# Side-chain edits in a minibinder against an S100 protein

The site on this S100 protein mixes hydrophobic helical surface with charged and polar side chains. A binder must cover the nonpolar groups without burying unpaired charges. The starting design was a helical minibinder of 71 residues.

Target sequence: QVKMSPTQMESCMETVVNIFHQYSVRQDHFDKLSKKEMSQLVHKQFPNWLKEQKNPKAIEELFKQLDQDQDNQLSFGEFMVFICKLTIATHEHIHQEGDDGHAHHQH

Starting binder sequence: SSIVEDFRRDLREVAGEMSPRYVRMVEELIDELERLLRKAEEAGGEEREENNKEAAMFAAFIIYFIERARQ

Backbone model:
Amino acid sequence: QVKMSPTQMESCMETVVNIFHQYSVRQDHFDKLSKKEMSQLVHKQFPNWLKEQKNPKAIEELFKQLDQDQDNQLSFGEFMVFICKLTIATHEHIHQEGDDGHAHHQH
Amino acid sequence: SSIVEDFRRDLREVAGEMSPRYVRMVEELIDELERLLRKAEEAGGEEREENNKEAAMFAAFIIYFIERARQ
């Protein structure tokens, strides 16, 4: 069946899902991230965020904040909280640095 | 009905057009949206604003997946 090509935004959303799955496969088949898998994901996919953190336990604290069920696993929904927080922070950073009319590529 | 109940109904209507894995993922997004909205109602000031911004992004993802399944 032929489907329409995804828009740029739709491709971004699909990529987020795919990356989550790339790191959540090896734990057990419940589509959740262990602490180790989350650390691997953050080091590989968010090195710039990690560089900005002053706390050497930043990933551990992030996992603790996101793990609302306290089962030492992150569901897709819990992982998406991190994605949302980063997206909002990026938007707010652009406003602080200046002209909102010349966004660096967001949109 | 609330926006959360509306999304759950919409998801049920299109679930047959989605893989079970994607249905479960959208259900998890809806569950998290519900938590964020509850937190926003209980919070004030900056925390309320942060929860509402996050909720809006969750709603956007939910809308995207449901609308894609309708097409």

All structures and outcomes were computed, not measured, with each effect judged by comparing predicted interfaces. Every variant was made from, and compared with, the best design up to that point, called the parent sequence. Edits always refer to the binder.

## 1. E28S

E28S, in helix 2, improved the modelled interface and was carried forward. The starting design had no reliable predicted placement, whereas S28 hydrogen-bonded to the backbone of target G77. Glycine leaves the backbone accessible, and a short hydroxyl side chain probably suited this close approach better than a long carboxylate.

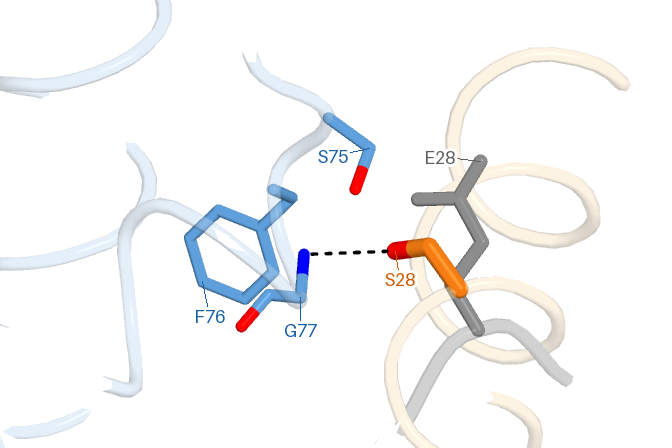
E28S near target S75, F76 and G77, with the old side chain in gray, the new in orange and target residues in blue. Dashes in these pictures mark polar contacts in a single prediction; a bond that most other predictions lack is treated as absent in the text.

## 2. E54K

E54K, in helix 3, left the modelled interface essentially unchanged and was not kept. E54 had packed against target K85 and formed a salt bridge with it, while lysine only grazed target C84, K85 and I88. That ion pair apparently contributed little.

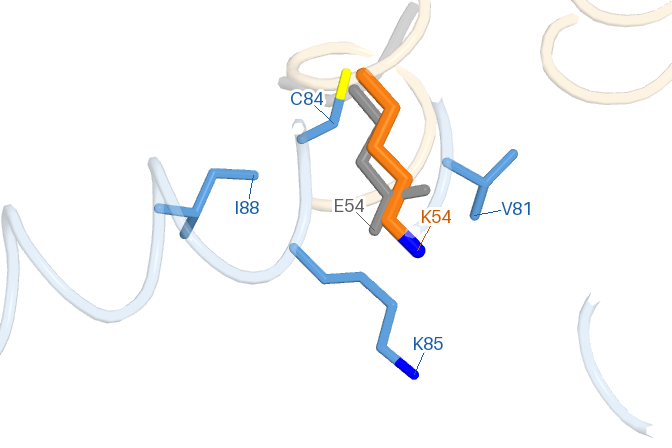
E54K with target V81, C84, K85 and I88.

## 3. R24Q/F58I

The calculation favored R24Q/F58I, which became the parent sequence. In helix 2, position 24 exchanged a salt bridge with target D31 for packing on target F30. In helix 3, isoleucine kept the phenylalanine's contacts with target M80 and C84 but lost G77 and V81. The smaller side chain may have fitted more easily, although neither edit was tested alone.

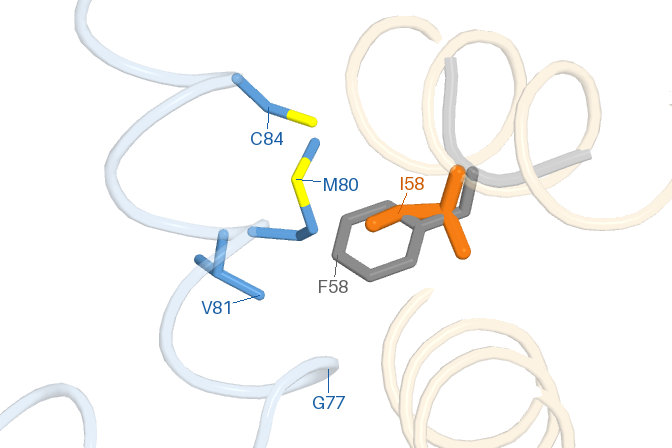
F58I with target G77, M80, V81 and C84.

## 4. R21E/F65I/R68K

With R21E/F65I/R68K the modelled interface deteriorated, and the parent sequence stayed. In helix 2, R21 had packed on target H21 and paired with D31; glutamate, sharing the aspartate's charge, scarcely reached it. In helix 3, I65 lost the phenylalanine's contact with target V17, while K68 preserved the salt bridge to target E14.

Elsewhere, binder F61 gained target V16 and F76, but binder I58 lost target C84 and binder Y64 lost its hydrogen bond to target E14. Charge repulsion and rearranged packing may both have contributed.

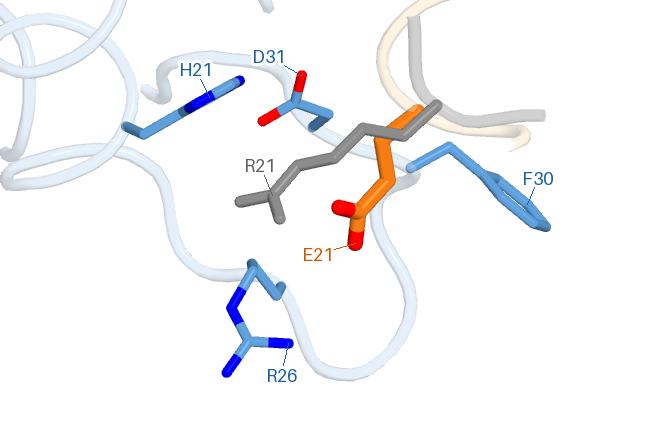
R21E with target H21, R26, F30 and D31.

## 5. R21W

R21W made no appreciable difference and was not retained. Tryptophan packed on target F30 and D31, giving up the H21 contact and the D31 salt bridge. Aromatic packing may have offset the lost ion pair.

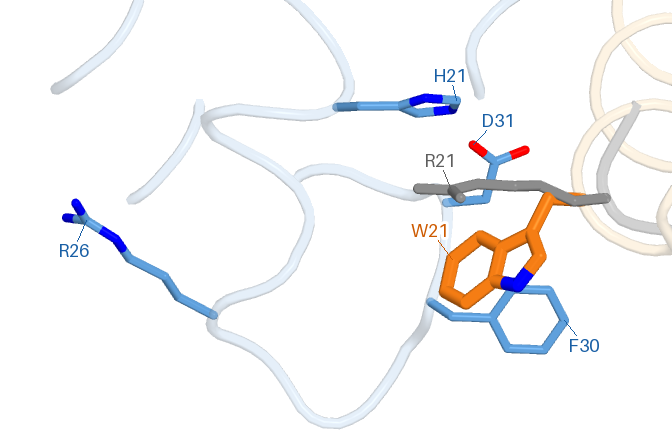
R21W with target H21, R26, F30 and D31.

## 6. M25Q/E54K/Y64V

M25Q/E54K/Y64V was strongly disfavored and was discarded, having no dependable predicted pose. M25, in helix 2, had packed on target V17 and F76. Y64 had covered target E10, M13 and E14 and hydrogen-bonded to E14. Since E54K alone had been neutral in an earlier parent sequence, the likelier causes were a polar amide in a hydrophobic patch, the loss of the aromatic ring, or both.

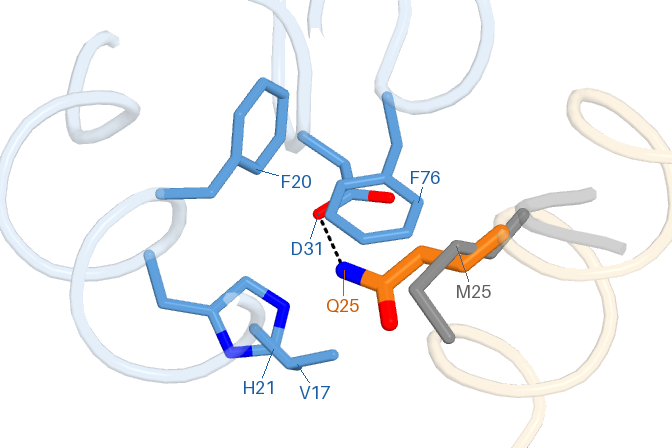
M25Q with target V17, F20, H21, D31 and F76.

## 7. L29N/I58M

The modelled interface deteriorated sharply with L29N/I58M, which was dropped. No confident placement remained. L29, in helix 2, had rested on target F76, G77 and M80, and I58 on target M80 and C84. Asparagine is costly to bury against such nonpolar groups, making it the more plausible cause, though I58M was not isolated.

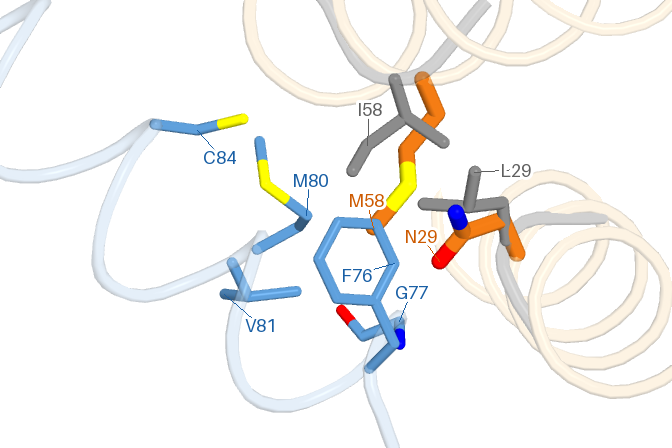
L29N/I58M laid onto the earlier design's pose, with target F76, G77, M80, V81 and C84.

## 8. R21Q/E32M/R68A

R21Q/E32M/R68A was also heavily disfavored and set aside, with no reliable pose. It removed the arginines that paired with target D31 and E14. It also replaced E32, in helix 2, which had packed on target G77, E78 and V81 despite the like charge of E78. Any relief of that repulsion apparently failed to offset the other changes.

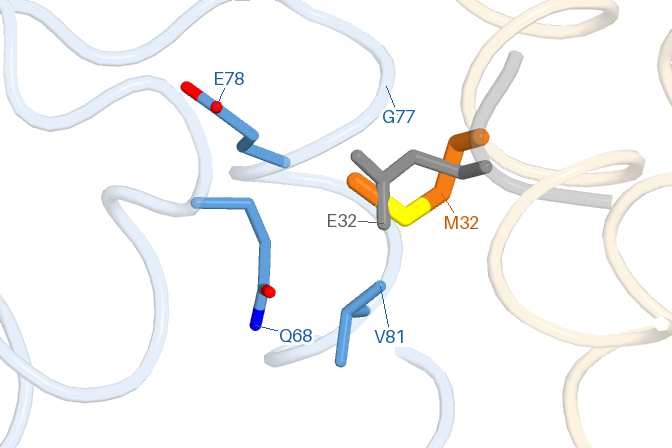
E32M with target Q68, G77, E78 and V81.

## 9. E54M/F61W/Y64W

E54M/F61W/Y64W, all in helix 3, improved the modelled interface and became the parent sequence. M54 still packed on target C84 and K85, without the salt bridge. W61 kept the phenylalanine's contacts with target M13 and M80 and added V16 and F76. W64 covered target E10, M13 and E14 as tyrosine had, but without its hydrogen bond.

Binder R21 also gained a hydrogen bond to target H21, binder M25 packing on that histidine, and binder F65 packing on target F76. Fuller nonpolar coverage probably explained the gain, which could not be assigned to one edit.

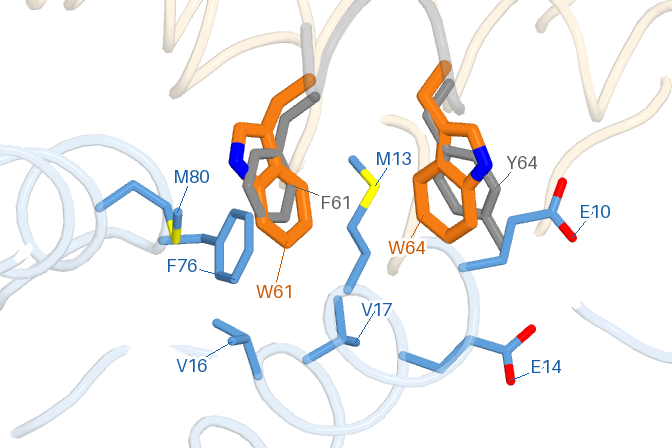
F61W/Y64W with target E10, M13, E14, V16, V17, F76 and M80.

## 10. Q24R/I30L/K53T

Q24R/I30L/K53T was favored by the calculation and carried forward. Restoring R24 traded packing on target F30 for the salt bridge with D31. T53, in helix 3, packed on target I88, which lysine had only brushed. Position 30, in helix 2, made no persistent target contact with either side chain. Both arginine and glutamine at position 24 had now appeared in favored variants, so its own contribution remained uncertain.

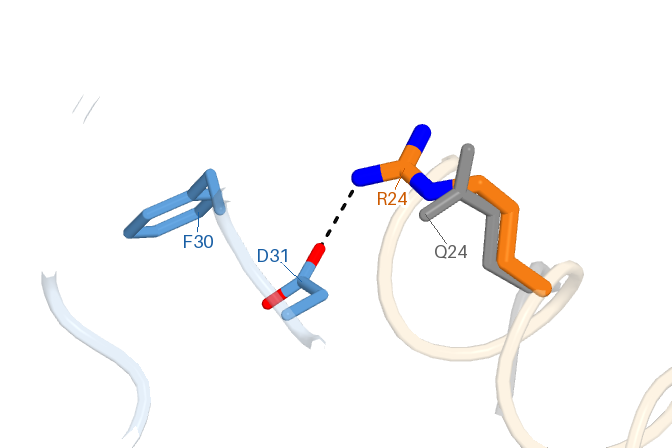
Q24R with target F30 and D31.

## 11. R35S/M57L/W64Y

The calculation disfavored R35S/M57L/W64Y, so the parent sequence stood. R35, in helix 2, had packed on target Q68 and paired with D69, whereas serine barely reached Q68. In helix 3, L57 kept the methionine's contacts with target C84 and I88 but lost T87. Y64 regained its hydrogen bond to target E14, and binder M54 picked up target V81. These gains seemingly did not compensate for the shorter reach of the new side chains.

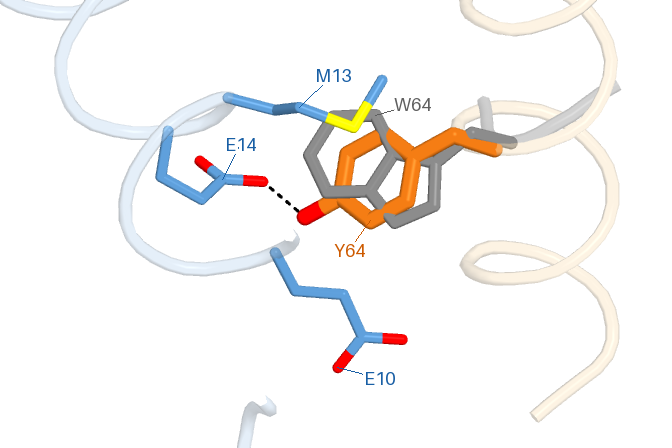
W64Y with target E10, M13 and E14.

## 12. E32F/R35S/W61E

E32F/R35S/W61E caused a large deterioration and was rejected; the binder could no longer be placed confidently. A carboxylate replaced the indole that had packed on target M13, V16, F76 and M80, probably the most damaging change. The variant also lost the salt bridge to target D69 and put a bulky ring at the position facing target G77.

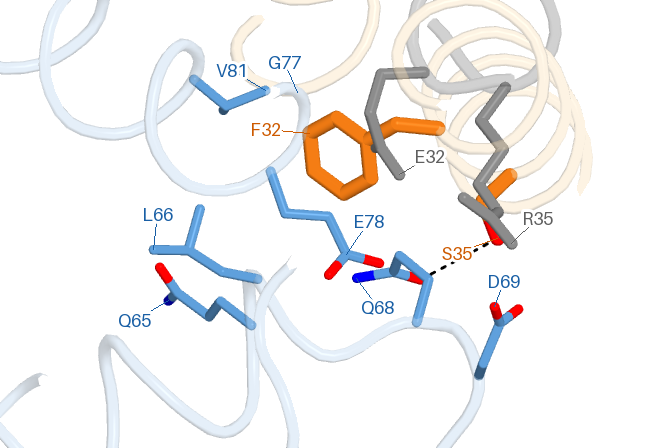
E32F/R35S with target Q65, L66, Q68, D69, G77, E78 and V81.

## 13. L29P/R35H/F65D

L29P/R35H/F65D was strongly disfavored, lacked a reliable pose and was not kept. L29 and F65 had both packed on target F76. Proline may have distorted helix 2, aspartate put charge at a hydrophobic contact, and histidine was unlikely to replace the arginine's pairing with target D69.

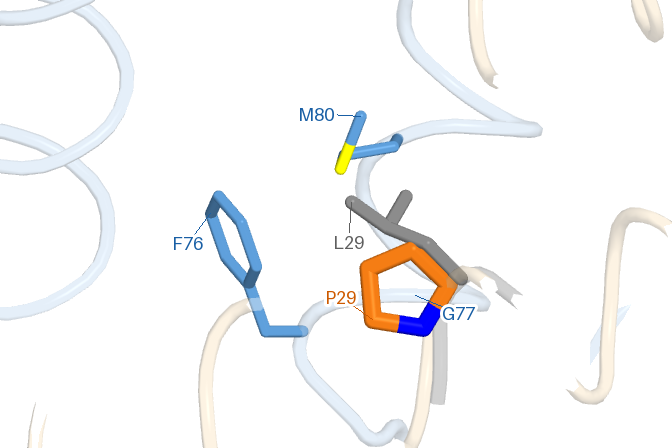
L29P with target F76, G77 and M80.

## 14. R21K

The calculation was indifferent to R21K, and arginine stayed. Lysine packed on target H21 and F30 but made no salt bridge to D31. Together with R21W, this suggested that the ion pair was replaceable by packing.

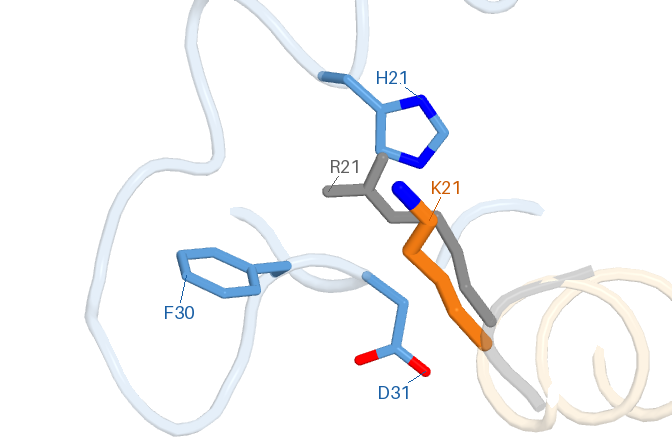
R21K with target H21, F30 and D31.

## 15. M25V/E32Y/K39H

With M25V/E32Y/K39H, all in helix 2, the modelled interface deteriorated severely, and the variant was discarded without a confident pose. Valine was probably too short to span target V17, H21 and F76 as methionine had, and tyrosine may have crowded target G77, E78 and V81. K39 had only skimmed target Q68, so its replacement seemed less likely to matter.

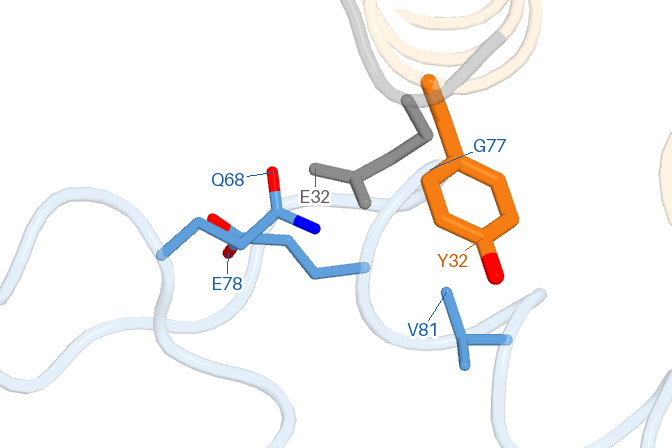
E32Y with target Q68, G77, E78 and V81.

## 16. R21E/R24L/R35E

R21E/R24L/R35E was disfavored and not adopted. The salt bridges to target D31 and D69 disappeared. E21 still packed on target D31, L24 made no lasting contact, and E35 barely met target Q68. Replacing positive with negative charge beside these acidic loops probably accounted for the decline.

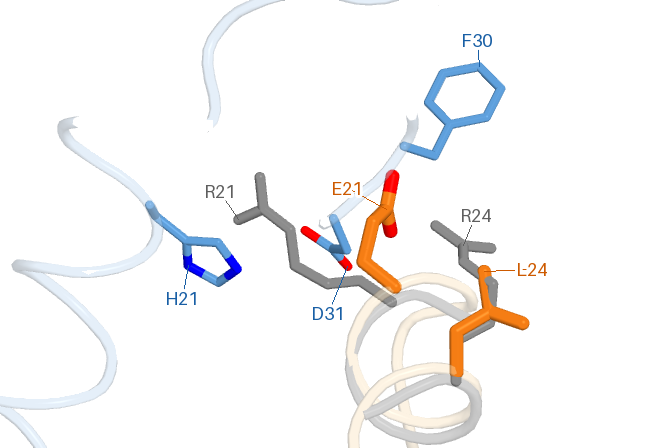
R21E/R24L with target H21, F30 and D31.

## The final design and what the target favored

The best design came from variant 10. It carried E28S/I30L/K53T/E54M/F58I/F61W/Y64W, and its confidently predicted interface was far better than that of the start.

Final binder sequence: SSIVEDFRRDLREVAGEMSPRYVRMVESLLDELERLLRKAEEAGGEEREENNTMAAMIAAWIIWFIERARQ

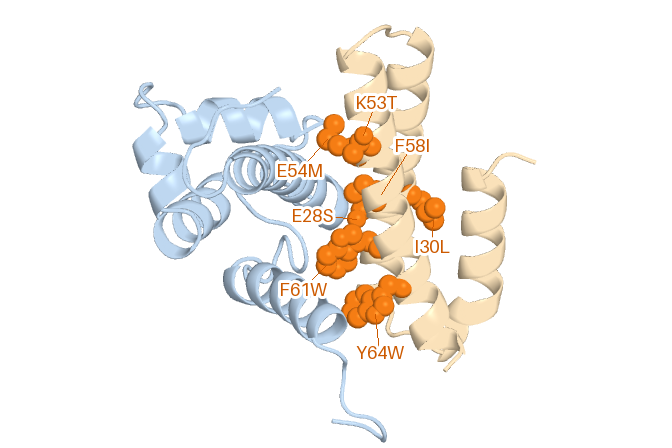
The final complex, with the target in pale blue, the binder in pale orange and side chains differing from the start as orange spheres.

The predictions favored a hydrophobic center, with binder M25, L29, I58, W61 and F65 covering target M13, V16, V17, F76 and M80. Binder W64 extended this cover over target E10, M13 and E14, while binder T53, M54 and M57 packed along target C84, T87 and I88. Binder S28, the only single edit to bring an improvement, supplied a small hydrogen-bonding group at the backbone of target G77.

Around this center, the favored design placed binder R21 and R24 at target D31, R35 at D69 and R68 at E14. Individual salt bridges at positions 21 and 54 appeared dispensable, but variants that removed several arginines were disfavored.

The predictions argued against polar or charged residues in the hydrophobic center, shorter side chains at binder positions 25, 57 and 64, helical proline, and new carboxylates facing the acidic loops. Binder E32 was best left in place despite nearby target E78, since every variant with a large hydrophobic residue there lost its pose. All these cautions came from combined edits and remained inferences for any single position.